Q: The target is an EthD domain-containing protein from Actinomycetes, and the binder is an 84-residue minibinder. How does the starting design sit on it?

Target: MTARGLLIVLSDPAQGADEDEFNRWYSAVHAPEMVERGAAVSFRRLHASGVPLAPGIPELPSYAAVYEIEADTVEDVEAIQQRLDETKHLKRGMSSTLDLSSVRAAFYLPVG

Starting binder: MVFAERVTVHVEKTYREGDYSEEQKKLILEARDDLKALAEKYKKEDVMGDPELATAFFDEFWKIIDKLIEAVGKNHPLVRILKI

Modelled complex:
């Protein structure tokens, strides 16, 4: 088993943006780049169901990108961050359809 | 170009909300101004539709972000988000 951690990225489309364009770009270009750059093994994209767990619980961003990463330790996460730094020139573009202020992201490691 | 304009807004927020030395403030404001100029330079271009334009744009963009990194550090949230 070579991939043990996750990078979870929650985000929204920018206000007024074409949501279909956001999803096409994210799924066809943005998330695959993470794999192509060697930062992630694979990805899944999901949308919020629209059904809250309970009334009054604050909503999270509407979309999730979940990346499988080869990380067991903090040092592995740091290596992935270095890989992102080293490969930033391989990005094929960034979309104005993404609301940068909405982004909530974190690296998660296996428990125990 | 709308993307560069949106990044500029976040740089201005960084400037307002941080506690920076005068030298750091100078670098942040230079990056902000450079991003505004970049957005103007490409305002009539379809950057996403032309690989050569995209390459030129992002070459300039990353040079500007390197200046921002000098002031706020490579671990600043905006910088990290832009690299994902």
């Amino acid at each position: 088993m070579t991939a043990r951690g996750l990078l979870i990225v929650l985000s929204d489309p920018a206000q007024g943006a074409d949501e279909d364009e956001f999803n096409r770009w994210y799924s066809a270009v943005h998330a695959p780049e993470m794999v192509e750059r060697g930062a992630a093994v694979s990805f899944r994209r999901l949308h919020a169901s629209g059904v809250p767990l309970a009334p009054g619980i604050p909503e999270l961003p509407s979309y999730a990108a979940v990346y499988e990463i080869e990380a067991d330790t903090v040092e592995d996460v740091e290596a992935i961050q270095q890989r992102l730094d080293e490969t930033k020139h391989l990005k094929r573009g960034m979309s104005s359809t993404l609301d940068l202020s909405s982004v909530r992201a974190a690296f998660y490691l296996p428990v125990g | 170009m709308v993307f560069a304009e949106r990044v500029t807004v976040h740089v201005e927020k960084t400037y307002r909300e941080g506690d920076y030395s005068e030298e750091q403030k100078k670098l942040i404001l230079e990056a902000r101004d450079d991003l505004k100029a970049l957005a103007e330079k490409y305002k009539k271009e379809d950057v996403m539709g032309d690989p050569e334009l995209a390459t030129a744009f992002f070459d300039e963009f990353w040079k500007i972000i390197d200046k921002l990194i000098e002031a706020v550090g490579k671990n600043h949230p905006l910088v990290r988000i832009l690299k994902i």

A: The binder's first helix lies against target M94, S96, L100 and S101, and its third meets the target stretch from K88 to M94. Its fourth helix and tail reach target M34, R37, D85, L100 and V103. All structures and binding effects here are model predictions, and experiments might show something different.

Q: The first step is L82I. Binder L82, in the fourth helix, rests against target L100. What happens?

A: The mutation is predicted to be severely damaging, leaving no reliable bound arrangement. Isoleucine is just as hydrophobic but branches next to the backbone, so its shape may fit this helical position poorly. The starting design remains the current lead.

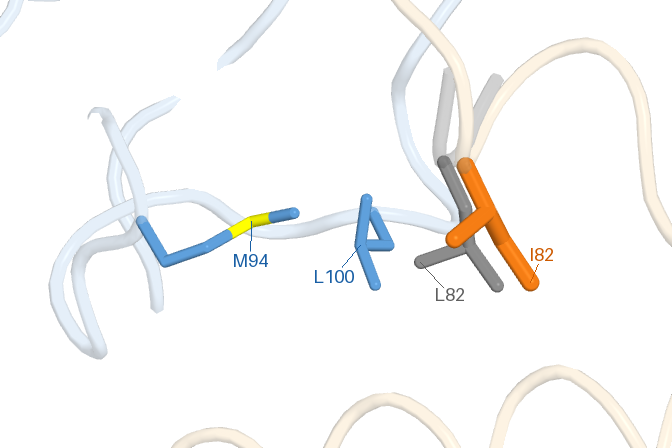
L82I beside target M94 and L100, with the old side chain gray, the new one orange and target residues blue. Only one of the repeated predictions is pictured each time, with dashes for its possible hydrogen bonds; the description keeps to bonds found in a majority of the models.

Q: What about H10N+I81K? Binder H10 touches target L100 and S101, while I81 lies against target V103.

A: Computed binding goes far down, and again the binder cannot be placed with confidence. A charge facing valine could be costly, as could losing the histidine ring, but the pair does not separate these effects.

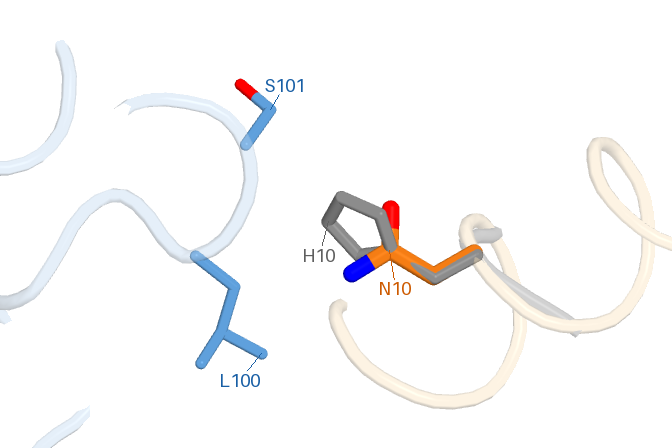
H10N near target L100 and S101, with the variant laid onto the earlier design's pose.

Q: Next is V2N+F58W. Binder V2, near the N-terminus, contacts target S96, and F58, in the third helix, covers target G93 and M94.

A: The pair is predicted to be tolerated, with no clear change, and is not kept. N2 only grazes target S96, while W58 retains the old contacts and adds a hydrogen bond to the backbone of target R92. Gains and losses may cancel.

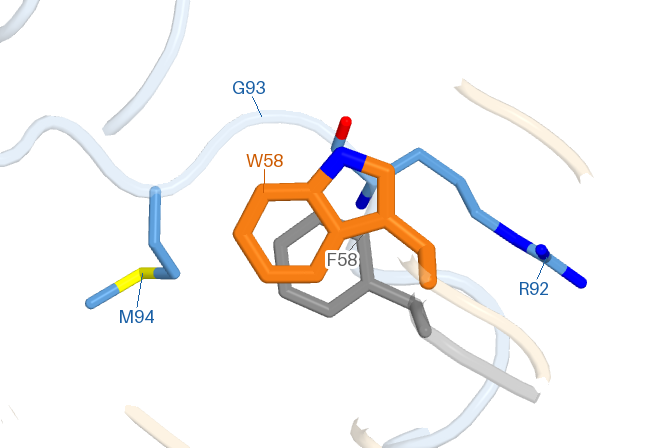
F58W with target R92, G93 and M94.

Q: How does L82M+K83N fare? Binder L82 meets target L100. Its neighbor K83 bonds through its backbone to target R37 and forms a salt bridge with target D85, close to target K88.

A: Computed binding goes up, making this the current lead. M82 rests on target M94. N83 keeps the backbone bond, adds hydrogen bonds to target R37 and the backbone of target L84, and settles against target K88. A neutral amide plausibly relieves repulsion between the lysines, although neither mutation is tested alone.

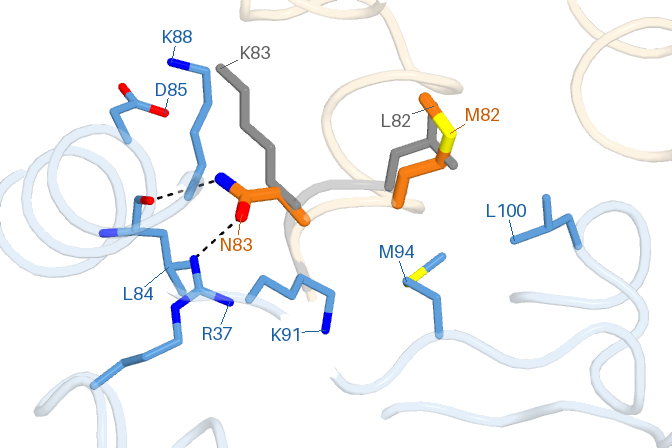
L82M+K83N among target R37, L84, D85, K88, M94 and L100.

Q: And T55D? Binder T55, in the third helix, only brushes target R92.

A: This is predicted to be advantageous, and it joins the current lead. D55 forms a salt bridge with target R92. As the only mutation, it earns the credit, most likely because its carboxylate gives that loop arginine an oppositely charged partner.

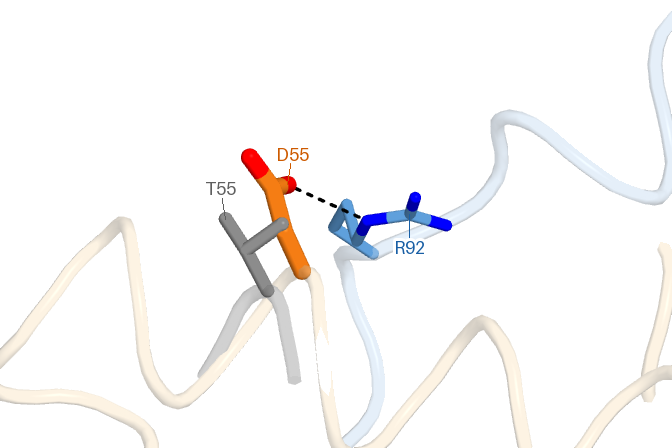
T55D beside target R92.

Q: Then comes K44D+D55T. Binder K44, in the second helix, has no lasting target contact, and D55 pairs with target R92.

A: Computed binding goes down, so the current lead stands. T55 hardly reaches the arginine, and binder W62 loses a hydrogen bond to the backbone of target K91. Given the previous step, the missing salt bridge is the likely cause.

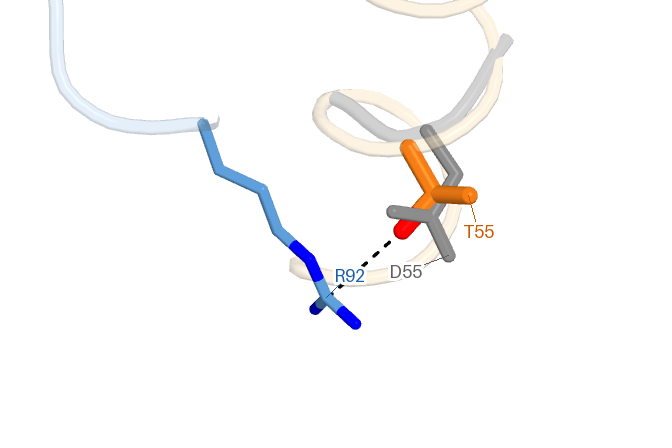
D55T beside target R92.

Q: What does Y42E+A54K+M82L do? Binder Y42, in the second helix, has no steady partner on the target, A54 grazes target R92, and M82 touches target M94.

A: The combination is predicted to be advantageous, and all three enter the current lead. E42 stays out of contact, K54 lies along target R92, and L82 spans target M94 and L100, although binder I84 loses its packing against target V9 and M34. Leucine may fill the hydrophobic patch better, but the credit cannot be divided.

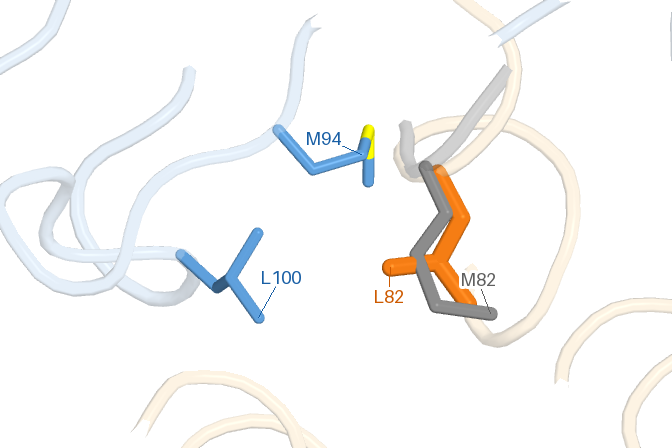
M82L with target M94 and L100.

Q: Now R6E+D55I. Binder R6, in the first helix, touches target A14 and hydrogen-bonds to the backbone of target S96. D55 has its salt bridge to target R92.

A: Computed binding drops steeply. I55 cannot form the bridge. E6 finds a hydrogen bond to the backbone of target L100 but sits near the negative charge of target D99. Both lost attraction and new repulsion could contribute.

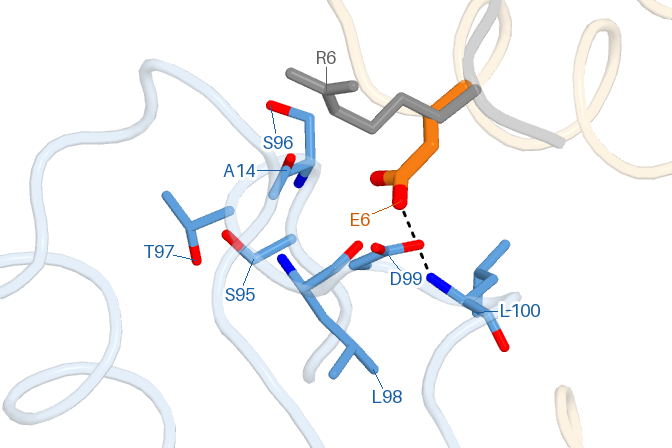
R6E near target A14, S96, D99 and L100.

Q: What of F3M+N83D? Binder F3, in the first helix, lies across target M94, S95 and S96. N83 hydrogen-bonds to target R37 and L84 and contacts target K88.

A: That is predicted to be highly damaging. M3 reaches the same residues, but D83 trades the asparagine's network for a salt bridge with target R37. Aspartate lacks the amide hydrogens needed to donate to a backbone carbonyl, which makes position 83 the likelier cause.

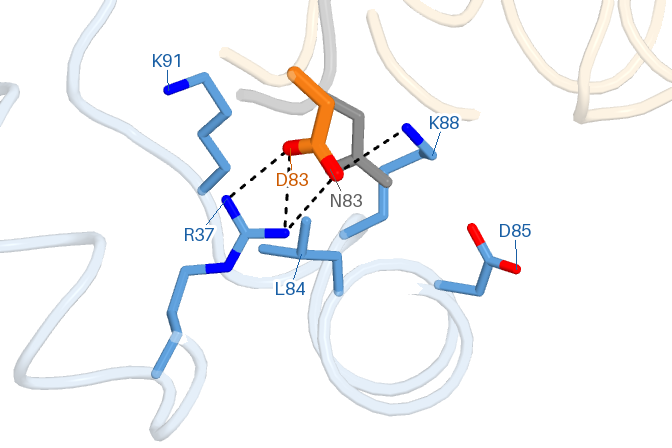
N83D among target R37, L84, D85 and K88.

Q: The next step is D66Q+I69Q+L82Y. In the binder's third helix, D66 forms a salt bridge with target K88 and I69 leans on the same lysine. L82 spans target M94 and L100.

A: A large fall in computed binding follows. Q66 loses steady contact, and Y82 touches target L100 but not M94. Q69 hydrogen-bonds to target D85 and K88, while binder K74 and R80 lose their salt bridges to that aspartate. The new bonds apparently cannot offset lost charge pairs and a bulky ring.

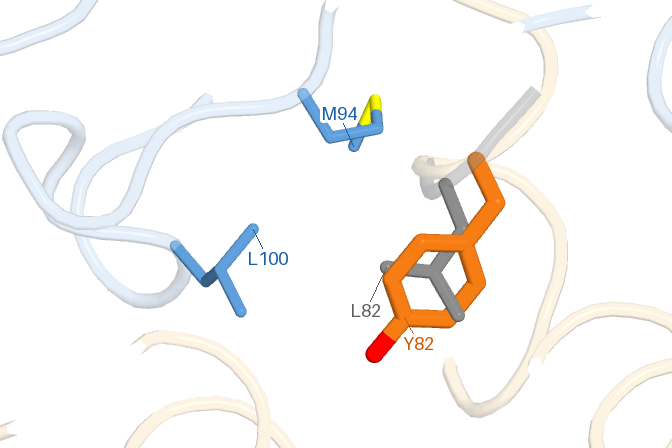
L82Y with target M94 and L100.

Q: How about V2G+F3L+N83Y? Binder V2 now just skims target S96, F3 covers target M94 through S96, and N83 links target R37 and L84.

A: Together they are predicted to be strongly damaging. G2 still skims target S96, and L3 contacts only target M94. Y83 keeps the backbone bond to target R37 and gains a bond to target D85, but the amide's hydrogen bonds are gone. Tyrosine may be too large here, though the other mutations could share the blame.

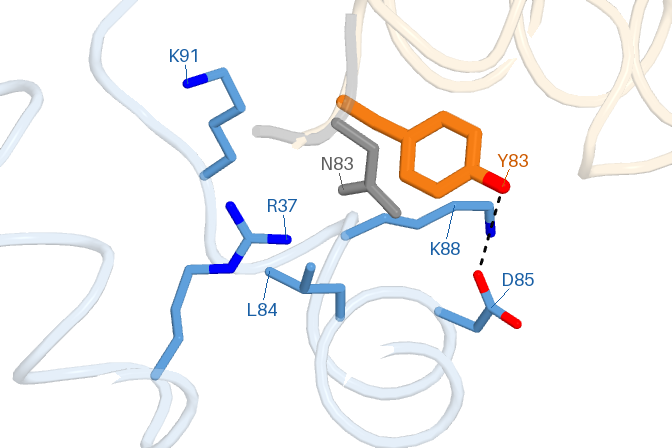
N83Y among target R37, L84, D85 and K88.

Q: And R6M+F58Y? Binder R6 bonds to the backbone of target S96, and F58 now sits against target R92 and M94.

A: Computed binding goes down sharply. M6 touches target S96 and L100 without the hydrogen bond, while Y58 keeps its packing and bonds to the backbone of target M94. The cost may lie in losing a polar side chain at position 6 or in accommodating the new hydroxyl.

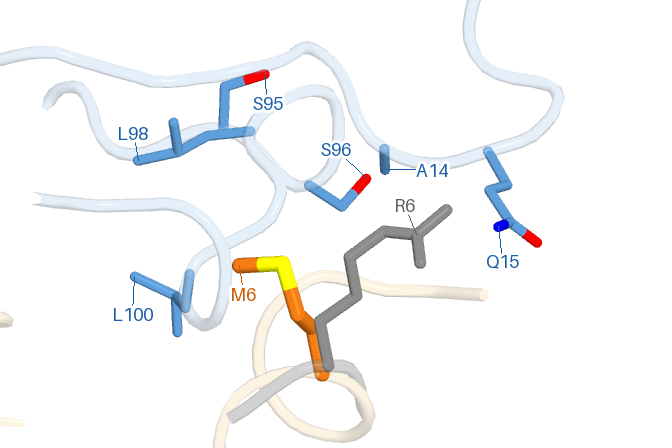
R6M near target A14, S96 and L100.

Q: What happens with V2S+F3L? Again, binder V2 skims target S96 and F3 covers target M94 through S96.

A: Computed binding is essentially unchanged, and the current lead stays. S2 remains marginal, L3 keeps the ring's contacts, and binder F61 comes against target M94. Leucine seems an adequate substitute, which points to N83Y or V2G as the problem in the earlier triple.

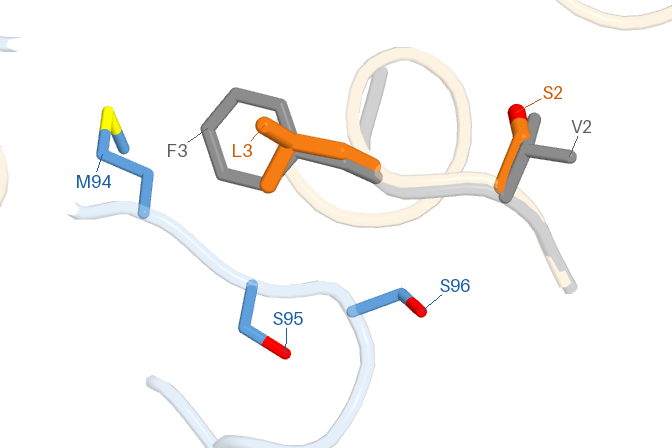
V2S+F3L along target M94, S95 and S96.

Q: Next, R6D+D55E. Binder R6 contacts target A14 and S96, and D55 pairs with target R92.

A: This step is predicted to be very damaging. E55 preserves the salt bridge, whereas D6 touches target S96 without bonding to its backbone and no longer reaches target A14. That casts suspicion on position 6, although binder K54 also loses its packing on target R92, so the longer glutamate may not be harmless.

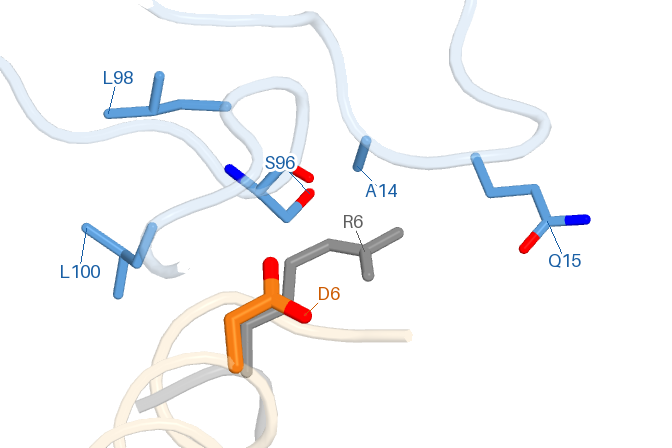
R6D near target A14, S96 and L100.

Q: What about K74G+R80I? Binder K74, in a loop, and R80, in the fourth helix, both form salt bridges with target D85. R80 also hydrogen-bonds to target Q81.

A: Computed binding falls a long way. Neither new residue holds a target contact, and the binder also loses the L82 contact with target L100 and the N83 backbone bond to target R37. The positive charges probably help seat this end of the binder, and glycine may also loosen the loop.

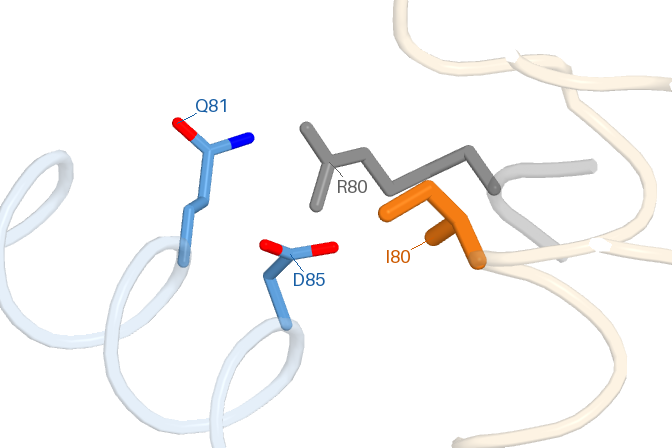
R80I with target Q81 and D85.

Q: And W62Q alone? Binder W62, in the third helix, lies against target K88 and K91 and hydrogen-bonds to their backbone.

A: It is predicted to be severely damaging, and no dependable complex emerges. Glutamine can donate hydrogen bonds too, so the loss suggests that the broad, rigid indole matters, both covering the lysines and positioning the donor.

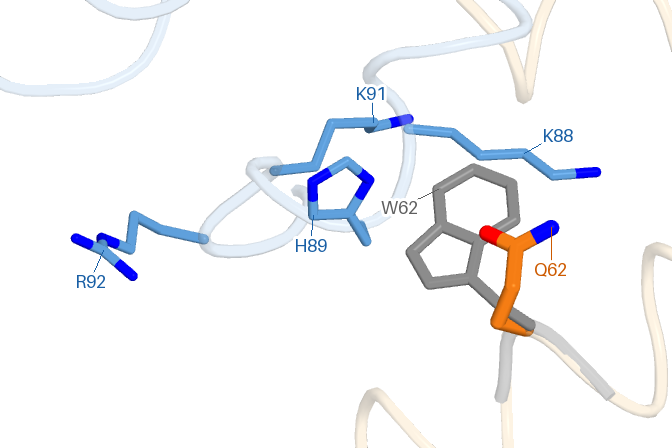
W62Q among target K88, H89, K91 and R92.

Q: How does F3L+L68F do? Binder F3 covers target M94 through S96, while L68, in the third helix, makes no stable target contact.

A: Computed binding goes up, and both mutations pass into the current lead. L3 touches target M94 and S96, and F68 stays off the target. Binder F61 gains contact with target M94, and I84 regains target V9 and M34. Since F3L was neutral alongside V2S, F68 may help by adjusting the binder's own packing, but direct contacts do not explain it.

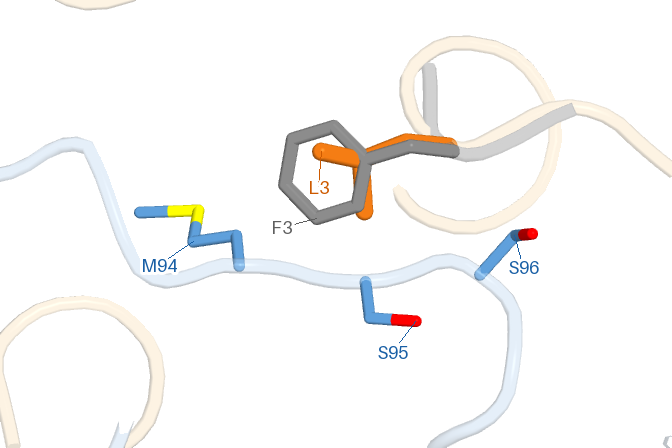
F3L along target M94, S95 and S96.

Q: What follows from R6Q+K54M? Binder R6 bonds to the backbone of target S96, and K54 lies along target R92.

A: The pair is predicted to be tolerated, with no real gain, and is not carried forward. Q6 hydrogen-bonds to the backbone of target L98 and L100, while M54 scarcely meets target R92. Position 6 can apparently do without a positive charge when a neutral side chain still bonds to this loop.

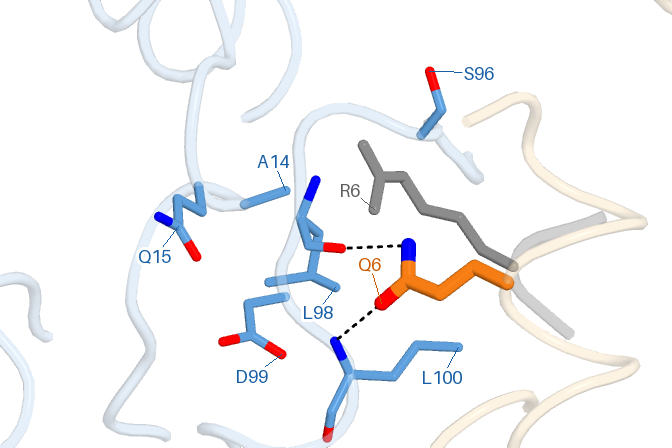
R6Q near target S96, L98, D99 and L100.

Q: Which design comes out best overall?

A: The one carrying F3L+Y42E+A54K+T55D+L68F+K83N, whose computed binding is far above that of the start.

Final binder: MVLAERVTVHVEKTYREGDYSEEQKKLILEARDDLKALAEKEKKEDVMGDPELKDAFFDEFWKIIDKFIEAVGKNHPLVRILNI

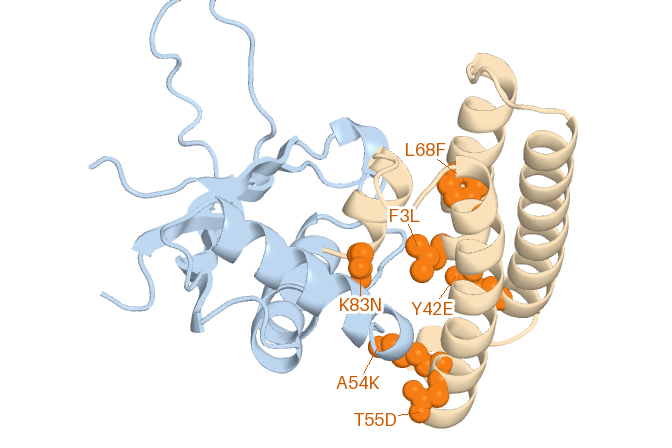
The final complex, with the target pale blue, the binder pale orange and side chains that differ from the start as orange spheres.

Q: So what does this target want from a binder?

A: The predictions favor well-fitted hydrophobic side chains: tryptophan at binder position 62 against target K88 and K91, leucine at 82 across target M94 and L100, and leucine or phenylalanine at 3, joining F58 and F61 around target M94. They also favor matched charges, most clearly aspartate at 55 for target R92. Combined mutations suggest keeping an acid at 66 for target K88 and basic residues at 74 and 80 for target D85. Where the target offers backbone, they prefer hydrogen-bond donors: asparagine at 83, and arginine or glutamine at 6.

The clearest things to avoid are isoleucine at 82 and glutamine at 62, each predicted to be very damaging alone. With less certainty, because other mutations accompany them, the predictions disfavor acids or methionine at 6, lysine at 81, tyrosine at 82, and aspartate or tyrosine at 83.